The target is the bacterial very short patch repair endonuclease.

Target sequence: MKTDVHSPETRSYNMSQIKGKNTKPELMVRKFLFSQGFRYRLHVKYLPGRPDIVLPKYKTVIFVHGCFWHGHEGCKYFVVPKTRTEWWLNKITDTQRRDDETLFNIKSLGYKVITVWTCELRGKKNERFIALKETIINK

Starting minibinder sequence: QSEEELEKEIESYIELFKIAMSILRDDGLDEERDEFKSDMNELKEKPKDISSEEFLKELAEIFSKYEDFQDIAEFINEYSQ

Structure prediction before any mutation:
């Protein structure tokens, strides 16, 4: 018997139906992917940076990045504290350097890399998810 | 002095709390915002005899309740130890 990866009720819901106290942004992305029939693996250790989500069929990895910690340029949610500013900038810069290295290494393995910023899941998440699906499917 | 450095560290996390409040406001998550604010106020109103370590652990717990703030919670736990 073939395997059904998700229930019909789950597929019939749109993203406005994702409810729950403190829904993790990563979980929001996973619920969307599940609702669209994608198969994915989580927190894969054999790839650089342990991507949050991997879609092997599309050779695609997805990172879900918090805007503050990863230093999302131009984002109103990326505000460096005025107290210990240099220390915070060093930590964020180190994270960004590791993100860039990870991106390079994963692309060198032939993967597409998609970054979803948590701010993109606020207010305009339906538009972001439509774009996410198109990016996954397109070569 | 370590006490002065700890005070500056806590102040920087309070600045991050304000950012978190603006995120919940902008997303229209009013119930979550009220709960987040209530949790923070309750922490601030605790007797002064709790240790700074206990305070920071509880602060990280408050942030960890919300997926958008998980990175902040993990940071507090890793760098405040």
């Amino acid at each position: 018997m073939k395997t059904d990866v998700h229930s019909p009720e789950t597929r019939s819901y749109n993203m406005s139906q994702i409810k729950g106290k403190n829904t993790k942004p990563e979980l929001m992305v996973r619920k969307f992917l599940f609702s669209q029939g994608f198969r994915y693996r989580l927190h894969v250790k054999y790839l650089p940076g342990r991507p949050d989500i991997v879609l092997p069929k599309y050779k695609t990895v997805i990172f879900v990045h918090g805007c503050f910690w990863h230093g999302h340029e131009g984002c109103k949610y990326f505000v460096v504290p005025k107290t210990r500013t240099e220390w915070w900038l060093n930590k964020i810069t180190d994270t960004q350097r590791r993100d860039d290295e990870t991106l390079f290494n994963i692309k060198s393995l032939g993967y597409k890399v998609i970054t979803v910023w948590t701010c993109e899941l606020r207010g305009k998440k339906n538009e972001r998810f439509i774009a996410l699906k198109e990016t996954i499917i397109n070569k | 002095q370590s006490e002065e450095e700890l005070e500056k560290e806590i102040e920087s996390y309070i600045e991050l709390f304000k950012i978190a409040m603006s995120i919940l406001r902008d997303d229209g998550l009013d119930e979550e915002r009220d709960e987040f604010k209530s949790d923070m106020n309750e922490l601030k109103e605790k007797p002064k005899d709790i240790s700074s370590e206990e305070f920071l652990k509880e602060l990280a717990e408050i942030f960890s309740k919300y997926e958008d703030f998980q990175d902040i919670a993990e940071f507090i736990n890793e760098y405040s130890q």

All structures and outcomes described here come from computation, and none has been measured in an experiment.

## Round 1: K8E

K8E weakens predicted binding relative to the starting design, which remains the baseline. The substitution reverses a charge on the binder's helix 1. Neither version docks in a well-defined way, so there are no contacts to explain the loss.

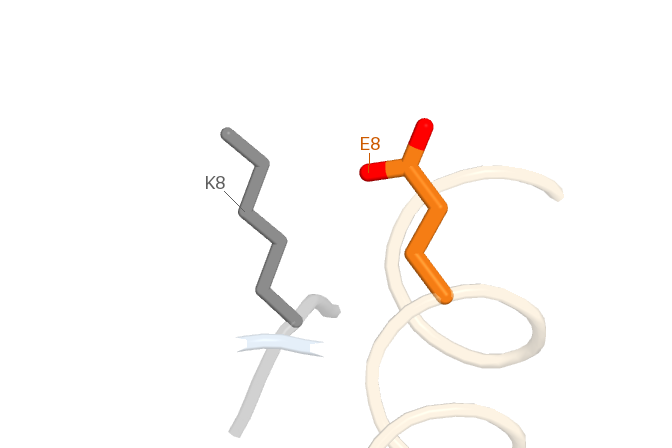
K8E, with the old binder overlaid on the new pose, shows the old side chain in gray and the new in orange; target residues, blue in close-ups, are too distant to appear. In every panel, a dashed line is a polar contact in that particular model; some don't hold up in repeat predictions, and the text doesn't count them.

## Round 2: I19Y

With I19Y, predicted affinity falls. A branched aliphatic side chain on helix 1 becomes a larger aromatic one, but the binder's placement is uncertain both before and after, so the cause stays open.

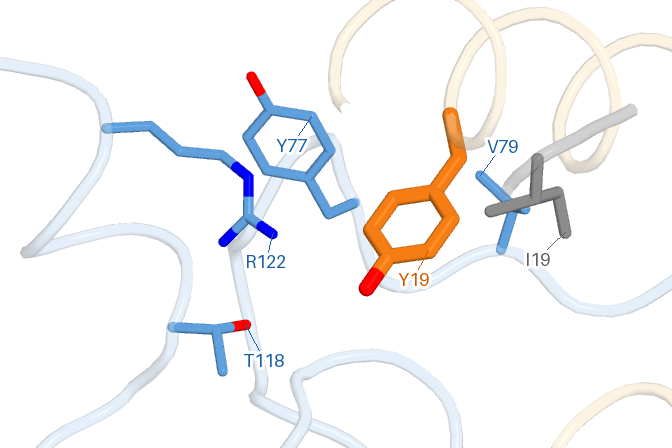
I19Y is shown with target Tyr77, Val79, Thr118 and Arg122.

## Round 3: S12A

S12A leaves predicted binding about the same and is not kept. Alanine generally suits a helix better than serine does, yet removing this hydroxyl from helix 1 still leaves the binder without a settled position on the target.

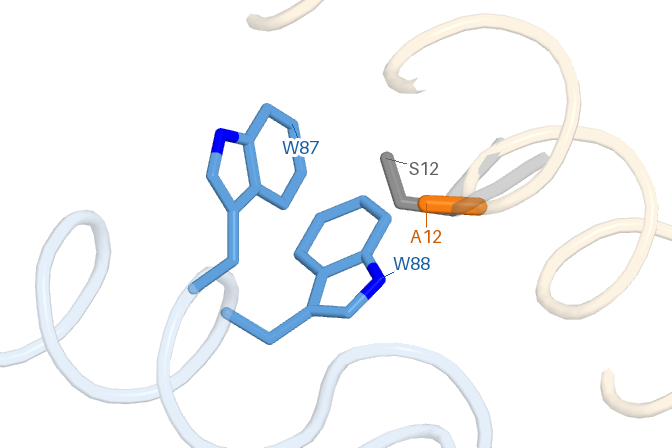
S12A appears near target Trp87 and Trp88, with the old binder overlaid on the new pose.

## Round 4: S22K+D26P

Predicted binding is weaker for S22K+D26P. Both substitutions lie in helix 1, and neither design gives dependable contacts. Proline lacks the amide hydrogen that a helix uses and may distort the backbone, though its effect cannot be separated from that of the added lysine.

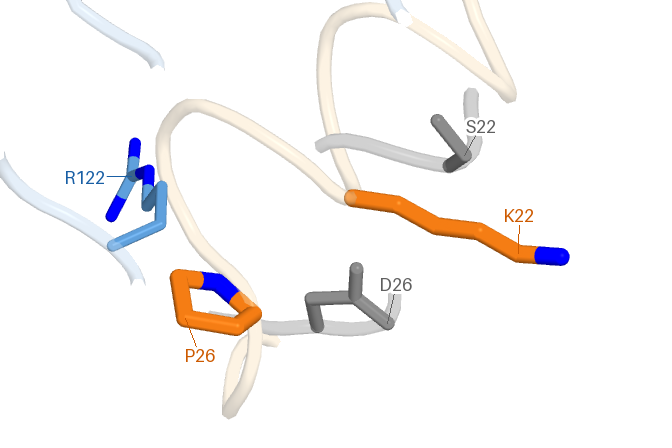
S22K+D26P is shown with target Arg122, the old binder superposed on the new pose.

## Round 5: E11G+D27S

E11G+D27S lowers predicted affinity. Helix 1 loses two acidic side chains and acquires a flexible glycine, which might loosen it. The docking remains unresolved, so no particular interaction can be blamed.

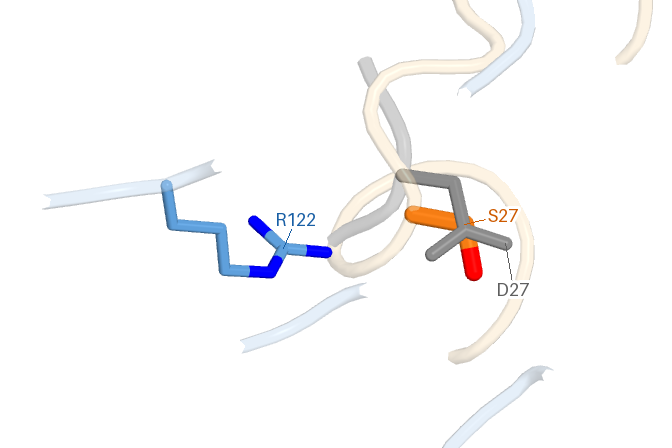
D27S is shown with target Arg122, the old binder superposed on the new pose.

## Round 6: E15Y+F75W

The pair E15Y+F75W gives weaker predicted binding. It replaces an acid on helix 1 with an aromatic ring and enlarges an existing ring on helix 4. Without a reliable complex for either design, the loss cannot be traced to one site.

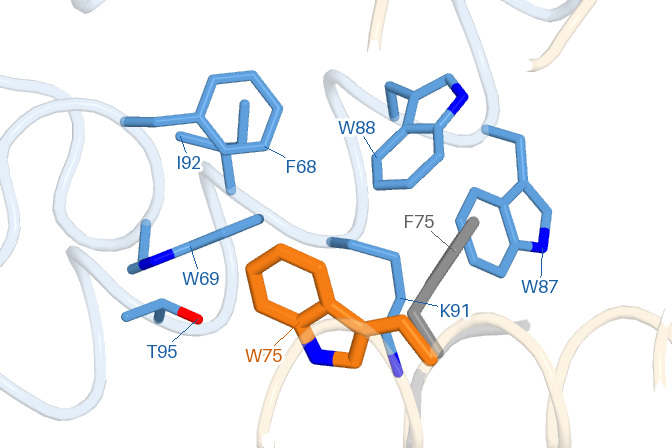
F75W is shown among target Phe68, Trp69, Trp87, Trp88 and Lys91, with the old binder overlaid on the new pose.

## Round 7: E74Y

With E74Y, predicted affinity rises, and this design becomes the baseline. The binder now takes up a defined position, with its Tyr74 on helix 4 lying against target Lys19, Gly20 and Trp69. A broad ring can cover a glycine backbone and meet both a lysine's aliphatic stem and an indole. That probably suits this patch better than glutamate, whose charge is costly to bury.

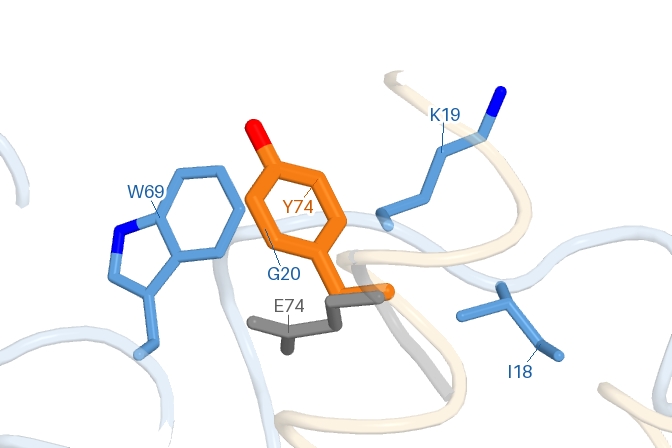
E74Y is shown with target Ile18, Lys19, Gly20 and Trp69, the old binder superposed on the new pose.

## Round 8: E42D+Y79H

E42D+Y79H weakens predicted binding against the new baseline. Binder Glu42, on helix 2, has no consistent partner, whereas Tyr79, on helix 4, rests against target Trp69, Trp87 and Lys91. The variant no longer docks reliably. A smaller, more polar histidine beside two tryptophans is the likelier cause, although neither substitution is tested alone.

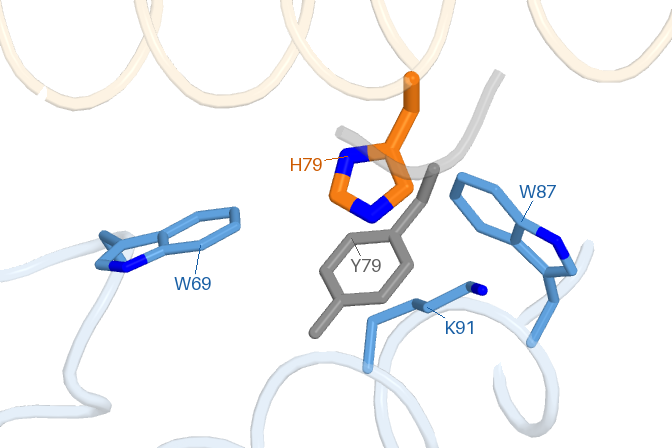
Y79H is shown beside target Trp69, Trp87 and Lys91.

## Round 9: F75M

Predicted affinity falls with F75M. In the baseline, Phe75 on helix 4 nestles among target Phe68, Trp69, Trp87, Trp88 and Lys91; with methionine, the binder's placement becomes uncertain. Since methionine is also hydrophobic, this aromatic cluster seems to need the flat, rigid shape of the phenyl ring as well.

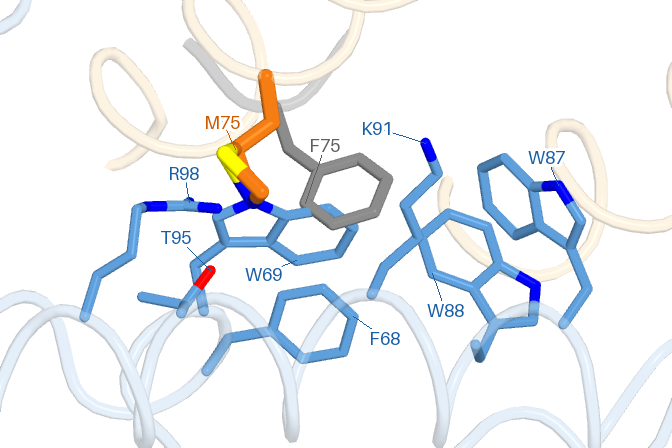
F75M is shown among target Phe68, Trp69, Trp87, Trp88, Lys91, Thr95 and Arg98.

## Round 10: S64E+F75M

S64E+F75M also gives weaker predicted binding. Binder Ser64, on helix 3, only grazes target Met15, Ile18 and Lys24, and the variant has no defined docking. Removing Phe75 from the aromatic cluster could account for the result by itself, and glutamate at position 64 does not rescue it.

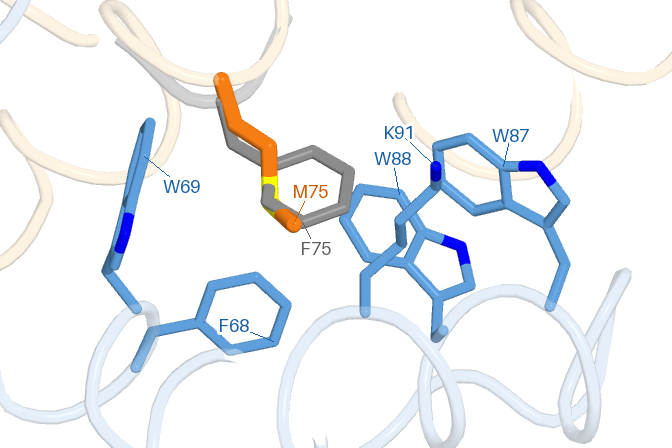
F75M is shown with target Phe68, Trp69, Trp87, Trp88 and Lys91.

## Round 11: Q70M+E78Q

With Q70M+E78Q, predicted affinity falls sharply. Both positions are on the binder's helix 4: Gln70 lies against target Lys24 and hydrogen-bonds to its backbone, while Glu78 touches target Trp69. The variant cannot be placed with confidence. Methionine cannot supply the glutamine's hydrogen bond, a plausible cause, but neutralizing position 78 may contribute too.

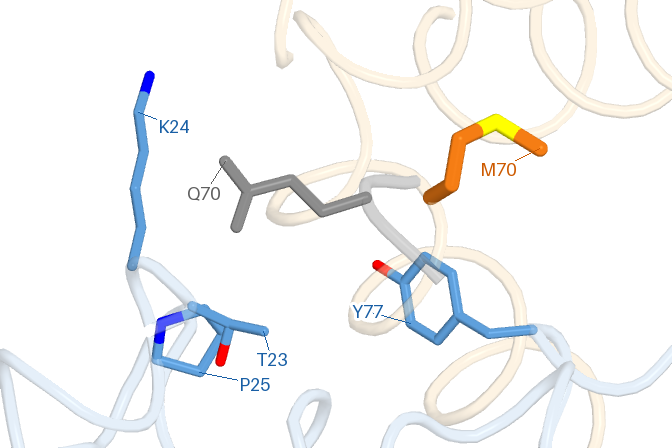
Q70M is shown with target Thr23, Lys24, Pro25 and Tyr77, the variant overlaid on the earlier pose.

## Round 12: E9Y+E61D

Predicted binding is much weaker for E9Y+E61D. In the baseline, Glu9 on helix 1 leans on target Arg84, and Glu61 on helix 3 meets target Ser12 and Met15. That docking is lost. Tyrosine removes a negative charge beside an arginine, and aspartate shortens the reach of position 61, so either could be responsible.

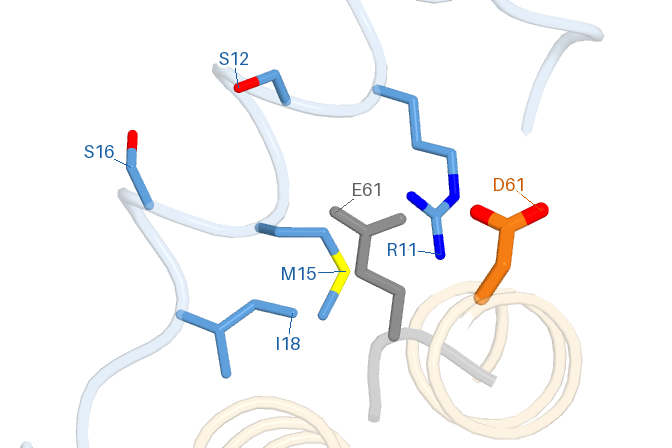
E61D is shown near target Arg11, Ser12, Met15, Ser16 and Ile18.

## Round 13: E15N+D71I

E15N+D71I causes a large fall in predicted affinity. Binder Glu15, on helix 1, sits against target Pro81 and Lys82 and hydrogen-bonds to the backbone of Lys82 and Thr83, as well as to the Thr83 side chain. Binder Asp71, on helix 4, fits against target Gly66, Phe68 and Trp69 and bonds to the backbone from Cys67 through Trp69.

The variant has no dependable placement. Carboxylates are good at gathering several backbone amides at once; asparagine is neutral and shorter than glutamate, and isoleucine has no polar group. Two anchors are probably lost, in unknown proportion.

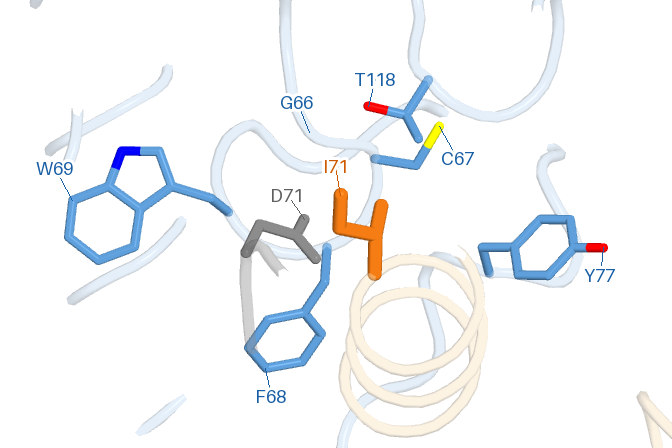
D71I is shown with target Gly66, Cys67, Phe68 and Trp69, the variant overlaid on the earlier pose.

## Round 14: K65N+I72F

Predicted binding is stronger for K65N+I72F, and both substitutions join the baseline. On helix 3, Lys65 only brushes target Lys24, whereas Asn65 hydrogen-bonds through its backbone to target Thr3, touches Val5 and bonds to Asn14. On helix 4, Phe72 meets target Phe68 as isoleucine does, but now ring to ring.

The binder also shifts, bringing its Ser12, Ile19 and Glu35 against target Arg84, Pro81 and Lys2, respectively. The gain could come from the hydrogen bonds, the aromatic pairing or the new seating.

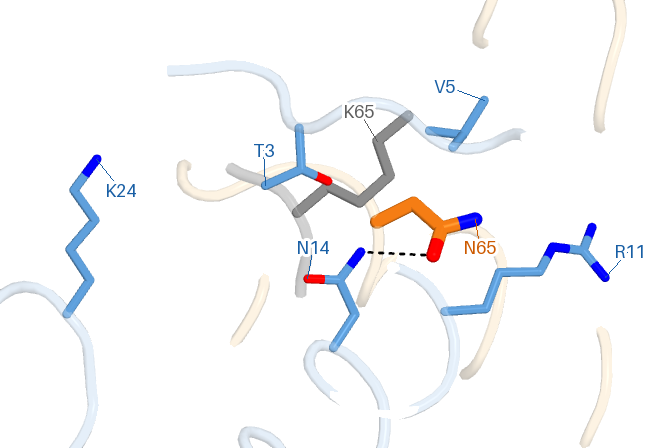
K65N is shown with target Thr3, Val5, Arg11, Asn14 and Lys24.

## Round 15: E67D+F72I

With E67D+F72I, predicted affinity drops steeply. Glu67, in the binder loop before helix 4, lies along target Lys24, forms a salt bridge with it and shares a backbone hydrogen bond with target Met1. Asp67 keeps only the salt bridge. Ile72 still touches target Phe68, but the binder moves, and its Glu11, Ser12 and Ile19 leave target Thr83, Arg84 and Pro81.

Asn65 is therefore not enough to preserve the previous gain here. Phe72 may help seat helix 1, although the shortened acid could equally cause the slip.

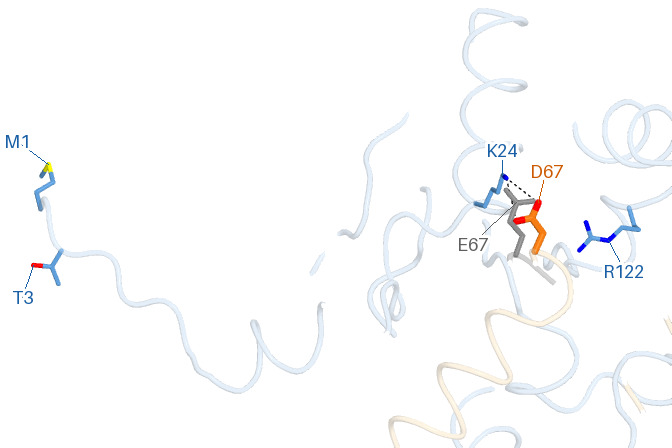
E67D is shown with target Met1, Thr3, Lys24 and Arg122.

## Round 16: E11K+E35N

E11K+E35N raises predicted affinity and is carried forward. The local contacts do not explain this: Lys11 on helix 1 makes less contact with target Thr83 than glutamate does, and Asn35 on helix 2 gives up a salt bridge to target Lys2 without finding another partner.

Elsewhere, binder Lys8 gains target Thr83, binder Ile19 gains target Val80, and binder Ser12 trades target Arg84 for Pro81. Binder Glu15 and Tyr66 stop packing against target Lys82 and Lys2, respectively. Perhaps releasing the target's N-terminus lets helix 1 settle better along the loop around Pro81.

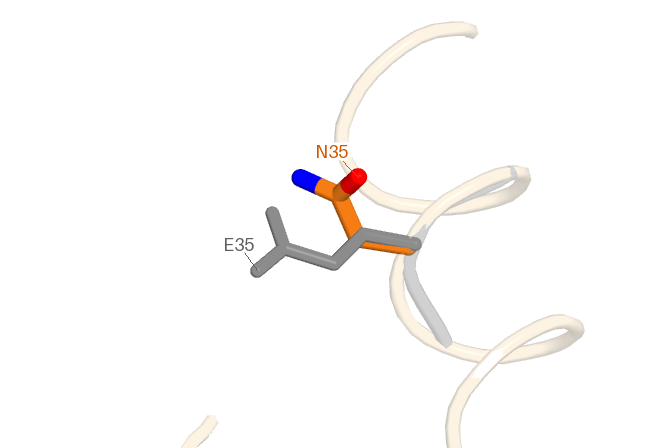
E35N is shown with the old binder overlaid on the new pose and no target residue near enough to draw.

## Round 17: A20Q

A20Q makes predicted binding much weaker. Ala20 on helix 1 has no lasting contact with the target, and glutamine adds a hydrogen bond to the backbone of target Tyr77. Binder Glu15 also regains its packing against target Lys82, but the contacts just acquired by binder Lys8, Ser12 and Ile19 disappear. The longer side chain appears to buy its hydrogen bond at the expense of the fit along the helix.

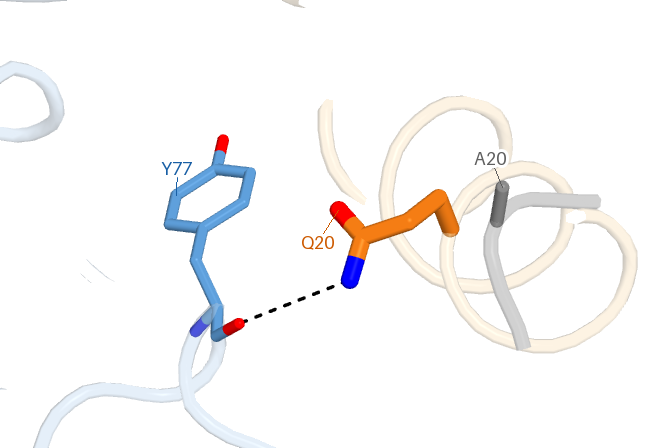
A20Q is shown beside target Tyr77.

## Round 18: F75M

On the current baseline, F75M lowers predicted affinity sharply. Binder Phe75 occupies the same cluster of target Phe68, Trp69, Trp87, Trp88 and Lys91, and methionine again leaves the docking undefined. The substitutions adopted since round 9 evidently do not make this ring dispensable.

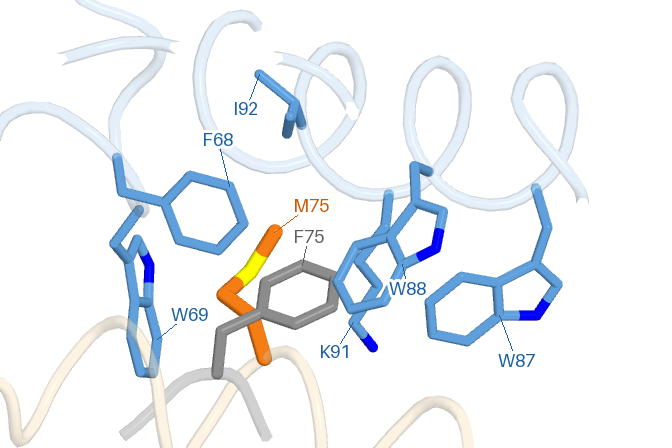
F75M is shown among target Phe68, Trp69, Trp87, Trp88, Lys91 and Ile92.

## Round 19: A20Q+E67D

Predicted binding is far weaker with A20Q+E67D. Binder Gln20 again bonds to the backbone of target Tyr77, while Asp67 retains both the packing and the salt bridge with target Lys24. The binder shifts, bringing its Ser12, Glu15 and Asp27 against target Arg84, Lys82 and Lys76, but loses the same helix 1 contacts as in round 17. A20Q could explain the fall alone, so this says little about aspartate at position 67.

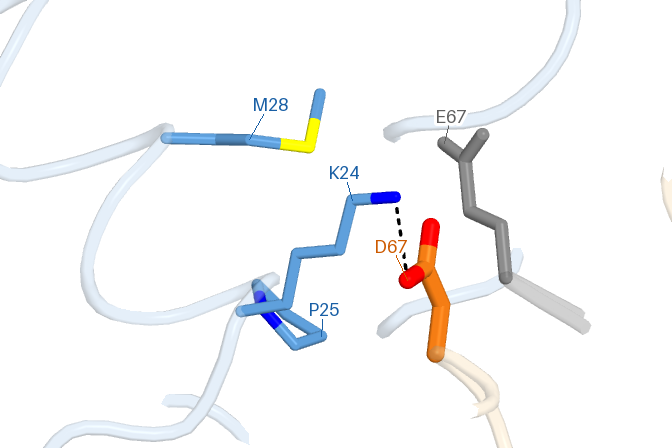
E67D is shown with target Lys24, Pro25 and Met28.

## The final design

The best design is the baseline from round 16, which carries E11K+E35N+K65N+I72F+E74Y and has much stronger predicted binding than the start.

Final sequence: QSEEELEKEIKSYIELFKIAMSILRDDGLDEERDNFKSDMNELKEKPKDISSEEFLKELAEIFSNYEDFQDFAYFINEYSQ

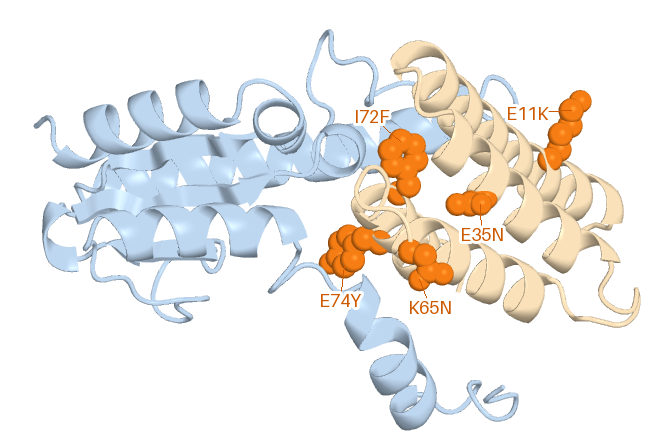
The whole final complex is shown with the target in pale blue, the binder in pale orange and the side chains that differ from the start as orange spheres.

## What the target wants from a binder

The predictions favor an aromatic face on helix 4. In the confidently modelled final complex, binder Phe75 sits among target Phe68, Trp69, Trp87 and Trp88, flanked by binder Phe72 and Tyr79. Binder Tyr74, the only gain isolated to one substitution, covers target Ile18 through Gly20 and Trp69.

Around that core, the favored design places acids where they have specific partners. Binder Asp71 and Glu15 hold target backbone, while binder Asp27, Glu67 and Asp68 form salt bridges with target Lys76, Lys24 and Arg122, respectively. On helix 1, aliphatic Leu16, Ile19 and Ile23 follow the target loop from Tyr77 to Pro81, and position 20 stays small. Binder Asn65 is not among the final contacts, so its earlier hydrogen bonds look like a poor basis for design.

The predictions argue most directly against methionine at binder position 75 and glutamine at 20. Paired substitutions also suggest caution in replacing Tyr79 or the backbone-binding acids. An added hydrogen bond or a retained salt bridge seems to count for less here than keeping helices 1 and 4 seated together on the target.